# Mutations in a minibinder against cytoplasmic tryptophan–tRNA ligase

The binder covered a patch of helices and loops on eukaryotic cytoplasmic tryptophan–tRNA ligase, where hydrophobic side chains lay among charged ones. Nothing was tested at the bench, so all structures and effects on binding are a model's predictions.

Target sequence: MTGADPAAAAPAPAEASAGGAGGENAGERKAGEAEQSAGEGEQVVTPWEVSAEGGIDYNKLIEQFGCQRLEPALIARMEKLTGARAHPFLRRGIFFAHRDFDKILDAVEKGERFYLYTGRGPSSEALHLGHLIPFMFTKWLQEAFKVPLVIQLTDDEKYLWKSMSVDEARRLARENAKDIIACGFDVARTFIFCDFDYVGGDFYQNIVKIARCVTLNQARGIFGFDGEDCIGKVGFPPVQAAPACPSSFPHLFGRKNEVRCLIPHAIDQDPYFRMTRDCAPRPGLPQARAHRVTLLPRAAGREWEDECK

Starting binder, 71 residues: GERRTLRRGDYVLVEEYDVDEDDVETLRMTIRNLATGDELIAEVTLPPLDQPEKDRFRLTVNGKVRTYRFQ

In silico complex, binder last:
Amino acid sequence: MTGADPAAAAPAPAEASAGGAGGENAGERKAGEAEQSAGEGEQVVTPWEVSAEGGIDYNKLIEQFGCQRLEPALIARMEKLTGARAHPFLRRGIFFAHRDFDKILDAVEKGERFYLYTGRGPSSEALHLGHLIPFMFTKWLQEAFKVPLVIQLTDDEKYLWKSMSVDEARRLARENAKDIIACGFDVARTFIFCDFDYVGGDFYQNIVKIARCVTLNQARGIFGFDGEDCIGKVGFPPVQAAPACPSSFPHLFGRKNEVRCLIPHAIDQDPYFRMTRDCAPRPGLPQARAHRVTLLPRAAGREWEDECK
Amino acid sequence: GERRTLRRGDYVLVEEYDVDEDDVETLRMTIRNLATGDELIAEVTLPPLDQPEKDRFRLTVNGKVRTYRFQ
């Protein structure tokens, strides 16, 4: 959130506030404190990294986010259906909660498709915790389930929130795409796109349909926008919500649009899912809640580090 | 330990998984660009689950170590 809003309209993974846990609901902050402080970015670098003192009450987070604990039995079922041993992040409870992951496993059991989605705001820092941990886990999910993966690079978001040109935002996105490919995702099953290149067609229709369901007051309450934020920022959240609708990608899913989307995301991404959850069912509108499946990781706090010499 | 090597154009990816005699798990990803010689070695070290520090992990990127704690 440029201009001081504490709930940035797209807490980009690289820009995530570490205190994004449920205790931040009173944190609808005014513009004067966001990225303006020279020191604020120093404290939080990823959605998985936090600088908050004290523990996080995960029971409260589960209730707040309307999710369920990721039980060992569900993990064991996943192992049976995929034939893959669970990733250490699952076995260790690092991914601790889910919403509707059992429905993903039901689909696998029936031989039905789903896809993975993850998004990233382009940054100059190629490999830090906020990128590496989700990429390692998402790559494992793709391999275990043998499903398509959609990766959104939000160069438009970067342009809206940062002082840079469109050309620079696009360049960062293209460079980040190379880093993502190098992480060894299955290129035959992976679709990487930049918003400036791809927004249009069916994807744009989904953006508009989602935007029609959200009032300005709702956007202000969910994302913390205020009157000094440009209208482009207010209009961005549907852009990051639309990838969970399979009709956004007809080249991947054809005309079949009843495909669930599994999103391993940090708690700071919950405003996007709250926004789509509150959309009333309407003819032709993507069913965001029915299509969105989440896996939630624990937040991580950075401790003292030693630099190897 | 387990080791897997993949090639993506000019990039070679080596993935390694090890469990040592102290039950410390290590996940390592090495990415080398054969055209430039650039190399990234990223390693996640996870302590034994039966230890008090089980929620700590170490991330090492090209020799620089950072320690994190899951909350």

The binder's strands lay across target Leu129, Leu132 and Met136, with salt bridges to Arg91, Arg92, Lys139 and Glu143. Its last strand and tail followed the target loop around Arg298–Glu303. Each mutant was made from, and compared with, the best design so far, called the incumbent.

## 1. F70L

F70L, in the binder's tail, scored above the starting design and became the incumbent. Leucine kept the phenylalanine's contacts with target Ile94, Arg298 and Ala300, although a backbone hydrogen bond to Arg298 was lost. Elsewhere, binder Val44 reached target Phe89 and new salt bridges formed, while other contacts lapsed. The site evidently needed no aromatic ring, and the gain may have come from this wider resettling.

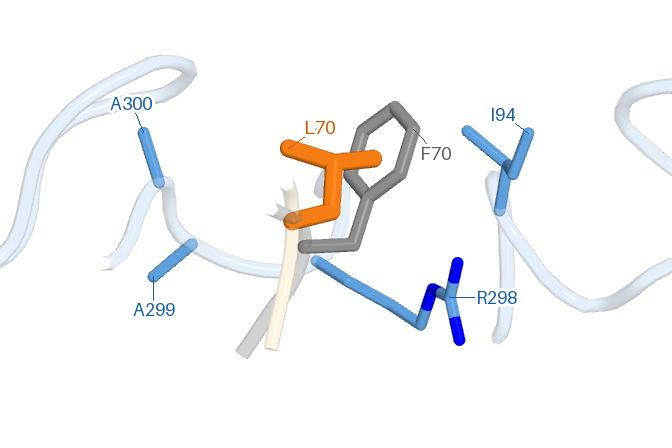
F70L beside target Ile94, Arg298 and Ala300, with the old side chain gray, the new one orange and target residues blue. The close-ups each come from a single predicted structure, whose polar contacts are dashed; the text counts only contacts that most of the models share.

## 2. R8Y

R8Y, in strand 1, ranked lower and was dropped. Arginine had donated hydrogen bonds to the backbone of target Ile181 and Phe185, at the end of a helix. Tyrosine merely rested against target Ile181 and Val187, and binder Asp55 also lost its salt bridges. Backbone carbonyls at a helix end suit arginine well, and nonpolar contact probably could not replace those bonds.

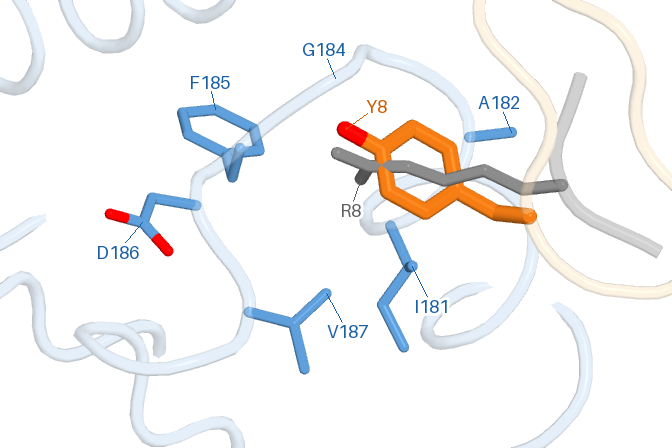
R8Y with target Ile181, Gly184, Phe185 and Val187.

## 3. Y68W

With Y68W, in strand 6, computed binding went up sharply, and the mutation was kept. Both rings lay against target Leu129, so the local contacts did not explain the size of the gain. The larger indole may have buried more hydrophobic surface. Farther off, binder Asp23 replaced Asp55 as a salt-bridge partner of target Arg92, and binder Glu25 met target Pro88.

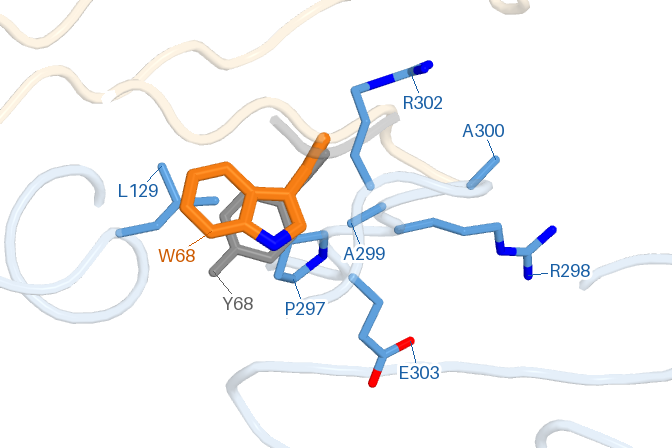
Y68W with target Leu129, Ala300, Arg302 and Glu303.

## 4. R4N

R4N, in strand 1, ranked about level with the incumbent and was not kept. Arginine had paired with target Glu143 while sitting near the like charge of Lys139, whereas asparagine made no lasting contact. Removing an attraction and a repulsion together may have left little net effect.

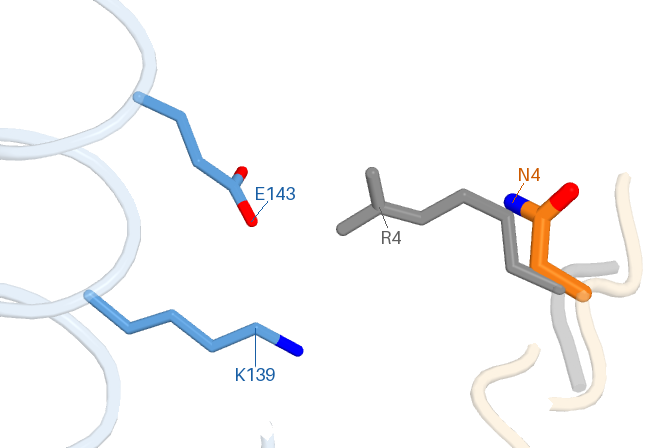
R4N with target Lys139 and Glu143.

## 5. V61R

V61R, in strand 5, left computed binding essentially unchanged, and the incumbent stayed. Valine had not consistently touched the target, while arginine reached the backbone of target Leu127 with a hydrogen bond. The cost of ordering and desolvating a long, charged side chain may have offset that bond.

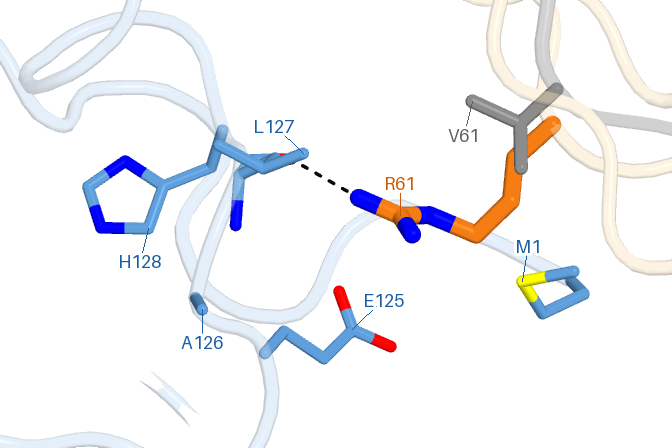
V61R near target Glu125, Ala126, Leu127 and His128.

## 6. L70M

L70M scored about the same as the incumbent and was set aside. In the incumbent's structure, binder Leu70 touched only target Ile94. Methionine also reached target Ile133, Arg298 and Ala300, and restored the backbone hydrogen bond to Arg298. Because the lower-ranked phenylalanine had made that bond too, it did not appear to decide the ranking here.

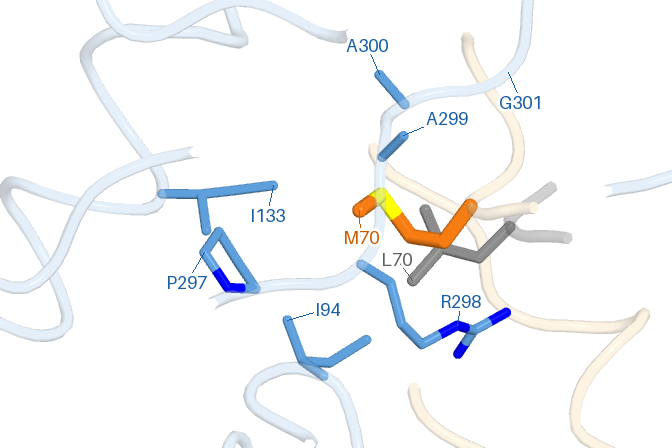
L70M with target Ile94, Ile133, Arg298 and Ala300.

## 7. D23L

D23L, in strand 3, made no appreciable difference to the ranking and was not adopted. Leucine gave up the salt bridge to target Arg92 but kept the backbone hydrogen bond to it. The charge seemed dispensable, perhaps because binder Glu25 also paired with that arginine.

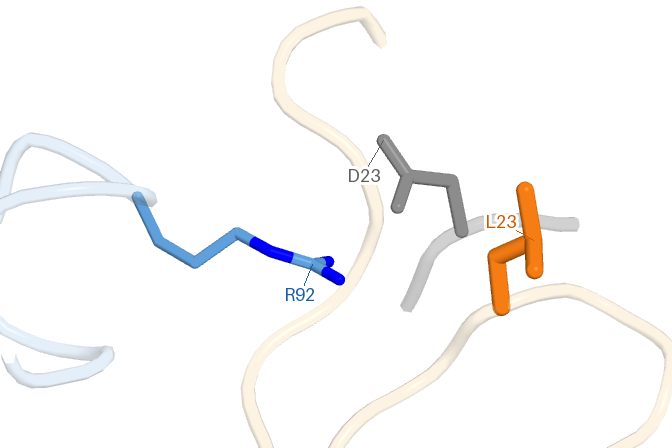
D23L beside target Arg92.

## 8. F57A

Computed binding held roughly steady with F57A, in strand 5, so the incumbent remained. Phenylalanine had leaned on target Ile133. Alanine touched target Leu129 instead, and binder Leu59 picked up target His128. The large ring was apparently not essential in this design.

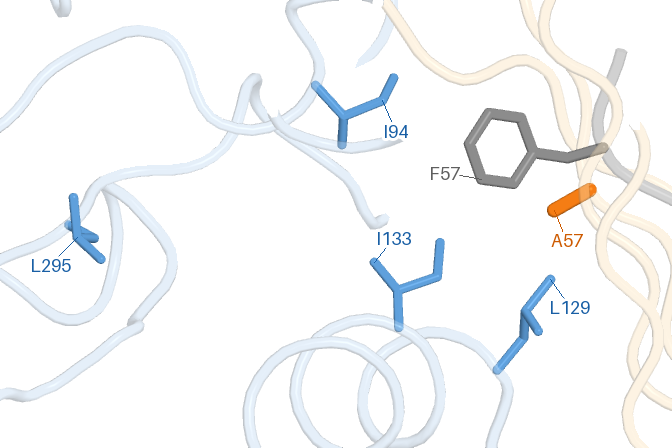
F57A with target Ile94, Leu129, Ile133 and Leu295.

## 9. Q71S

Q71S, at the binder's C terminus, ranked alongside the incumbent and was not carried forward. The backbone hydrogen bond to target Arg298 persisted, and others formed to target Tyr58 and Ala299. All used the binder's main chain, which may be why the side chain mattered little.

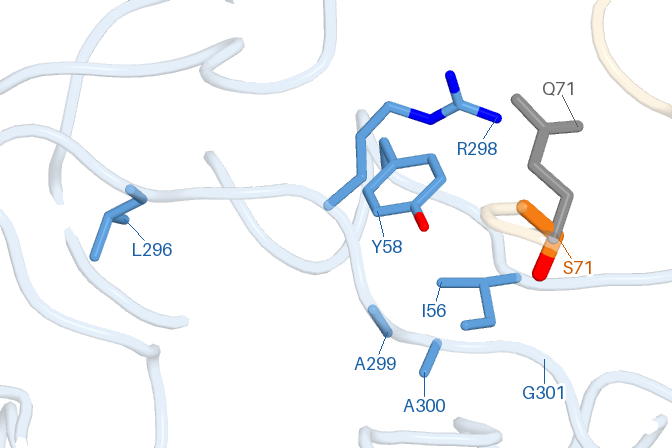
Q71S with target Tyr58, Arg298 and Ala299.

## 10. F57L

The F57L mutant was a poorer predicted binder and was discarded. Like alanine, leucine exchanged target Ile133 for Leu129, but this time binder Leu27 also lost target Phe89. Reduced bulk could not explain the result, since the smaller alanine was tolerated. Leucine's branched shape may have disturbed how the strands sat, though the contacts did not establish this.

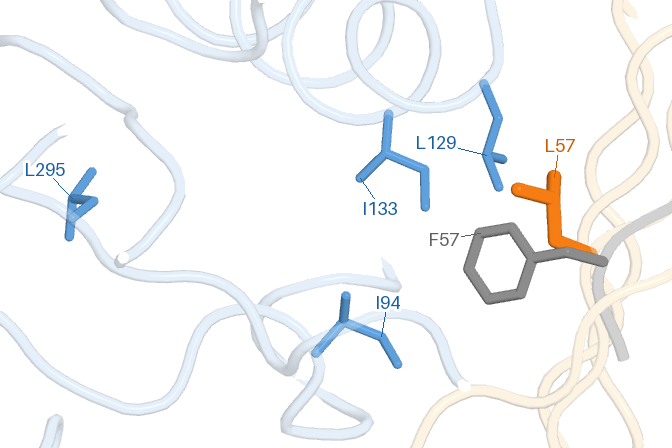
F57L with target Ile94, Leu129, Ile133 and Leu295.

## 11. R69A

R69A, in the tail, scored on a par with the incumbent and was not retained. Arginine had no stable target partner in the incumbent, and alanine only grazed target Gly301 and Arg302. Binder Phe57 meanwhile shifted from target Ile133 to Leu132. There was probably little side-chain interaction to lose.

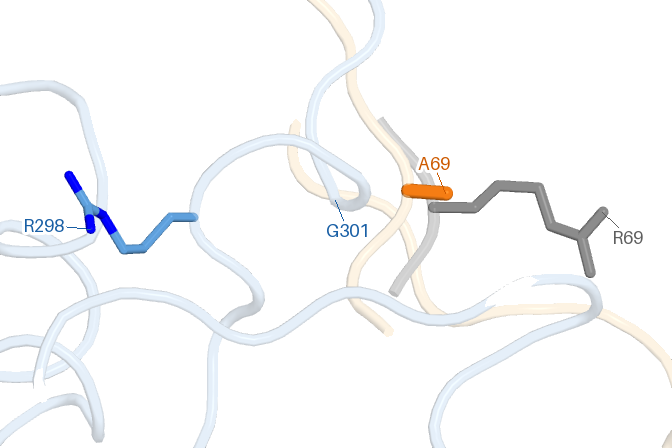
R69A near target Arg298 and Gly301.

## 12. L27P

L27P, in strand 3, ranked far worse and was rejected. Leucine had nestled against target Pro88, Phe89 and Met136, whereas proline made only glancing contact with the latter two. Proline also lacks a backbone amide hydrogen and fits poorly within strands, so it probably both vacated a hydrophobic site and strained the binder's sheet.

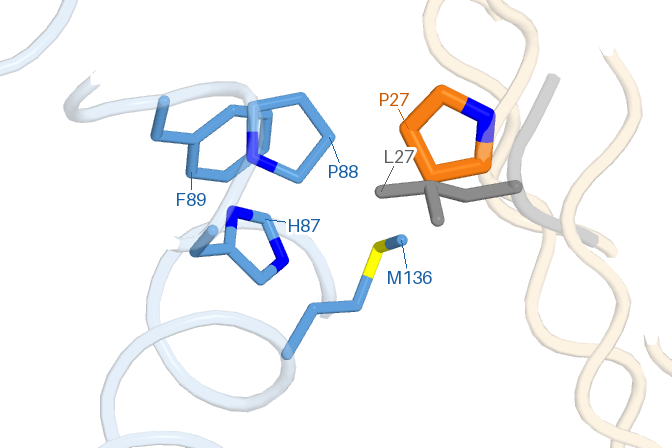
L27P with target His87, Pro88, Phe89 and Met136.

## 13. M29W

M29W, also in strand 3, gave a better predicted binder, which became the incumbent. Methionine had only brushed target Leu132, Met136 and Cys183. Tryptophan settled against all of them and extended to Phe135 and Lys139, suggesting that its broad ring occupied an underfilled space between helices. Binder Ala42 and Val44 also gained target Ile133, although binder Ile31 parted from Cys183 and binder Trp68 from Leu129.

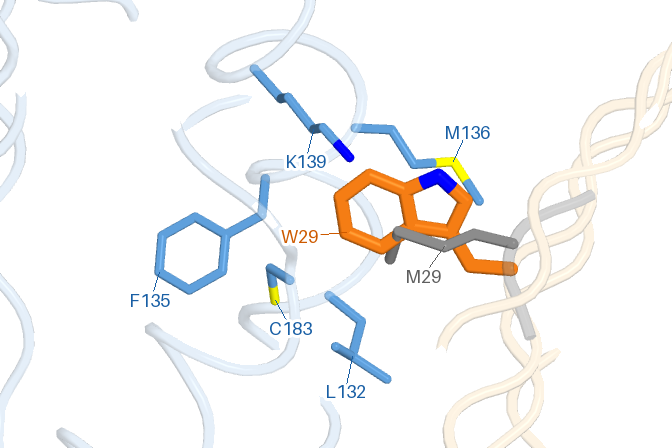
M29W with target Leu132, Phe135, Met136, Lys139 and Cys183.

## 14. T67R

Computed binding went down steeply with T67R, in strand 6, and the incumbent stood. Threonine had paired backbone to backbone with target Trp304, rested against it and hydrogen-bonded to Asp306. Arginine only skimmed target Trp304 and Glu307, and the whole binder shifted. Distant contacts broke too, including those of binder Tyr11 with target Asp179 and binder Leu27 with target Met136. The short, strand-favoring threonine had probably helped hold the target loop in register.

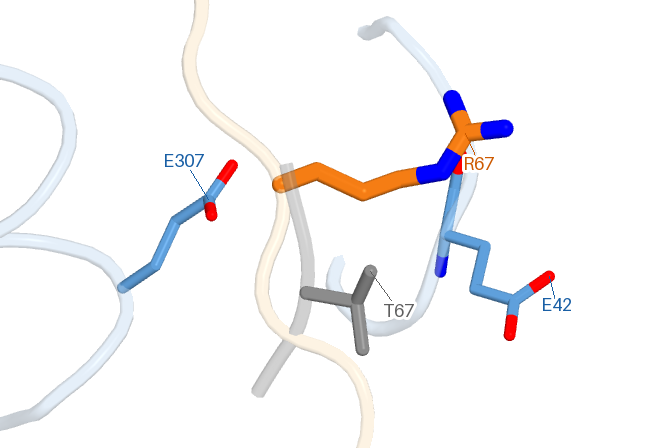
T67R near target Glu42 and Glu307, with the old binder laid onto the new pose.

## The final design

The best design overall carried F70L+Y68W+M29W. It ranked far better than the start, and its interface was predicted with confidence.

Final sequence: GERRTLRRGDYVLVEEYDVDEDDVETLRWTIRNLATGDELIAEVTLPPLDQPEKDRFRLTVNGKVRTWRLQ

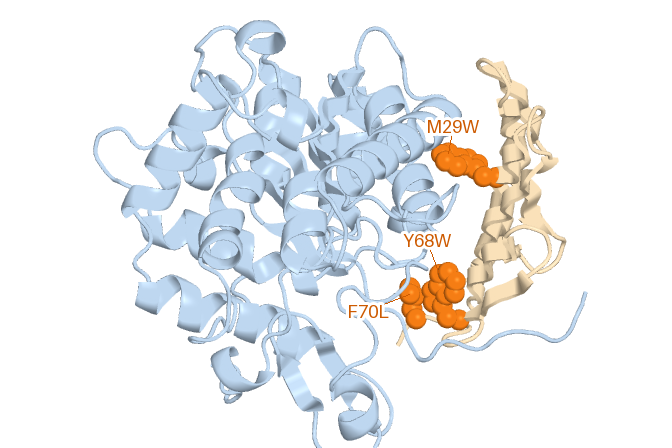
The final complex, with the target pale blue, the binder pale orange and the side chains of F70L+Y68W+M29W as orange spheres.

## What this target wants from a binder

The predictions favored well-fitted hydrophobic side chains over the target surface around Phe89, Leu132, Ile133 and Met136. On the binder, that meant leucine at 27 and tryptophan at 29, with Ala42, Val44 and Leu46 making further contacts that were not tested. Beside the target loop, they favored tryptophan at 68, threonine at 67 with its backbone pairing, and leucine or methionine over phenylalanine at 70. At binder position 8, they preferred arginine, which could donate hydrogen bonds to the target backbone.

Binder positions 4, 23, 61, 69 and 71 tolerated the substitutions tried, and an added hydrogen bond did not by itself raise the ranking. The changes to avoid, by these predictions, were proline at 27 and arginine at 67 above all, followed by tyrosine at 8 and leucine at 57, even though alanine was accepted at 57.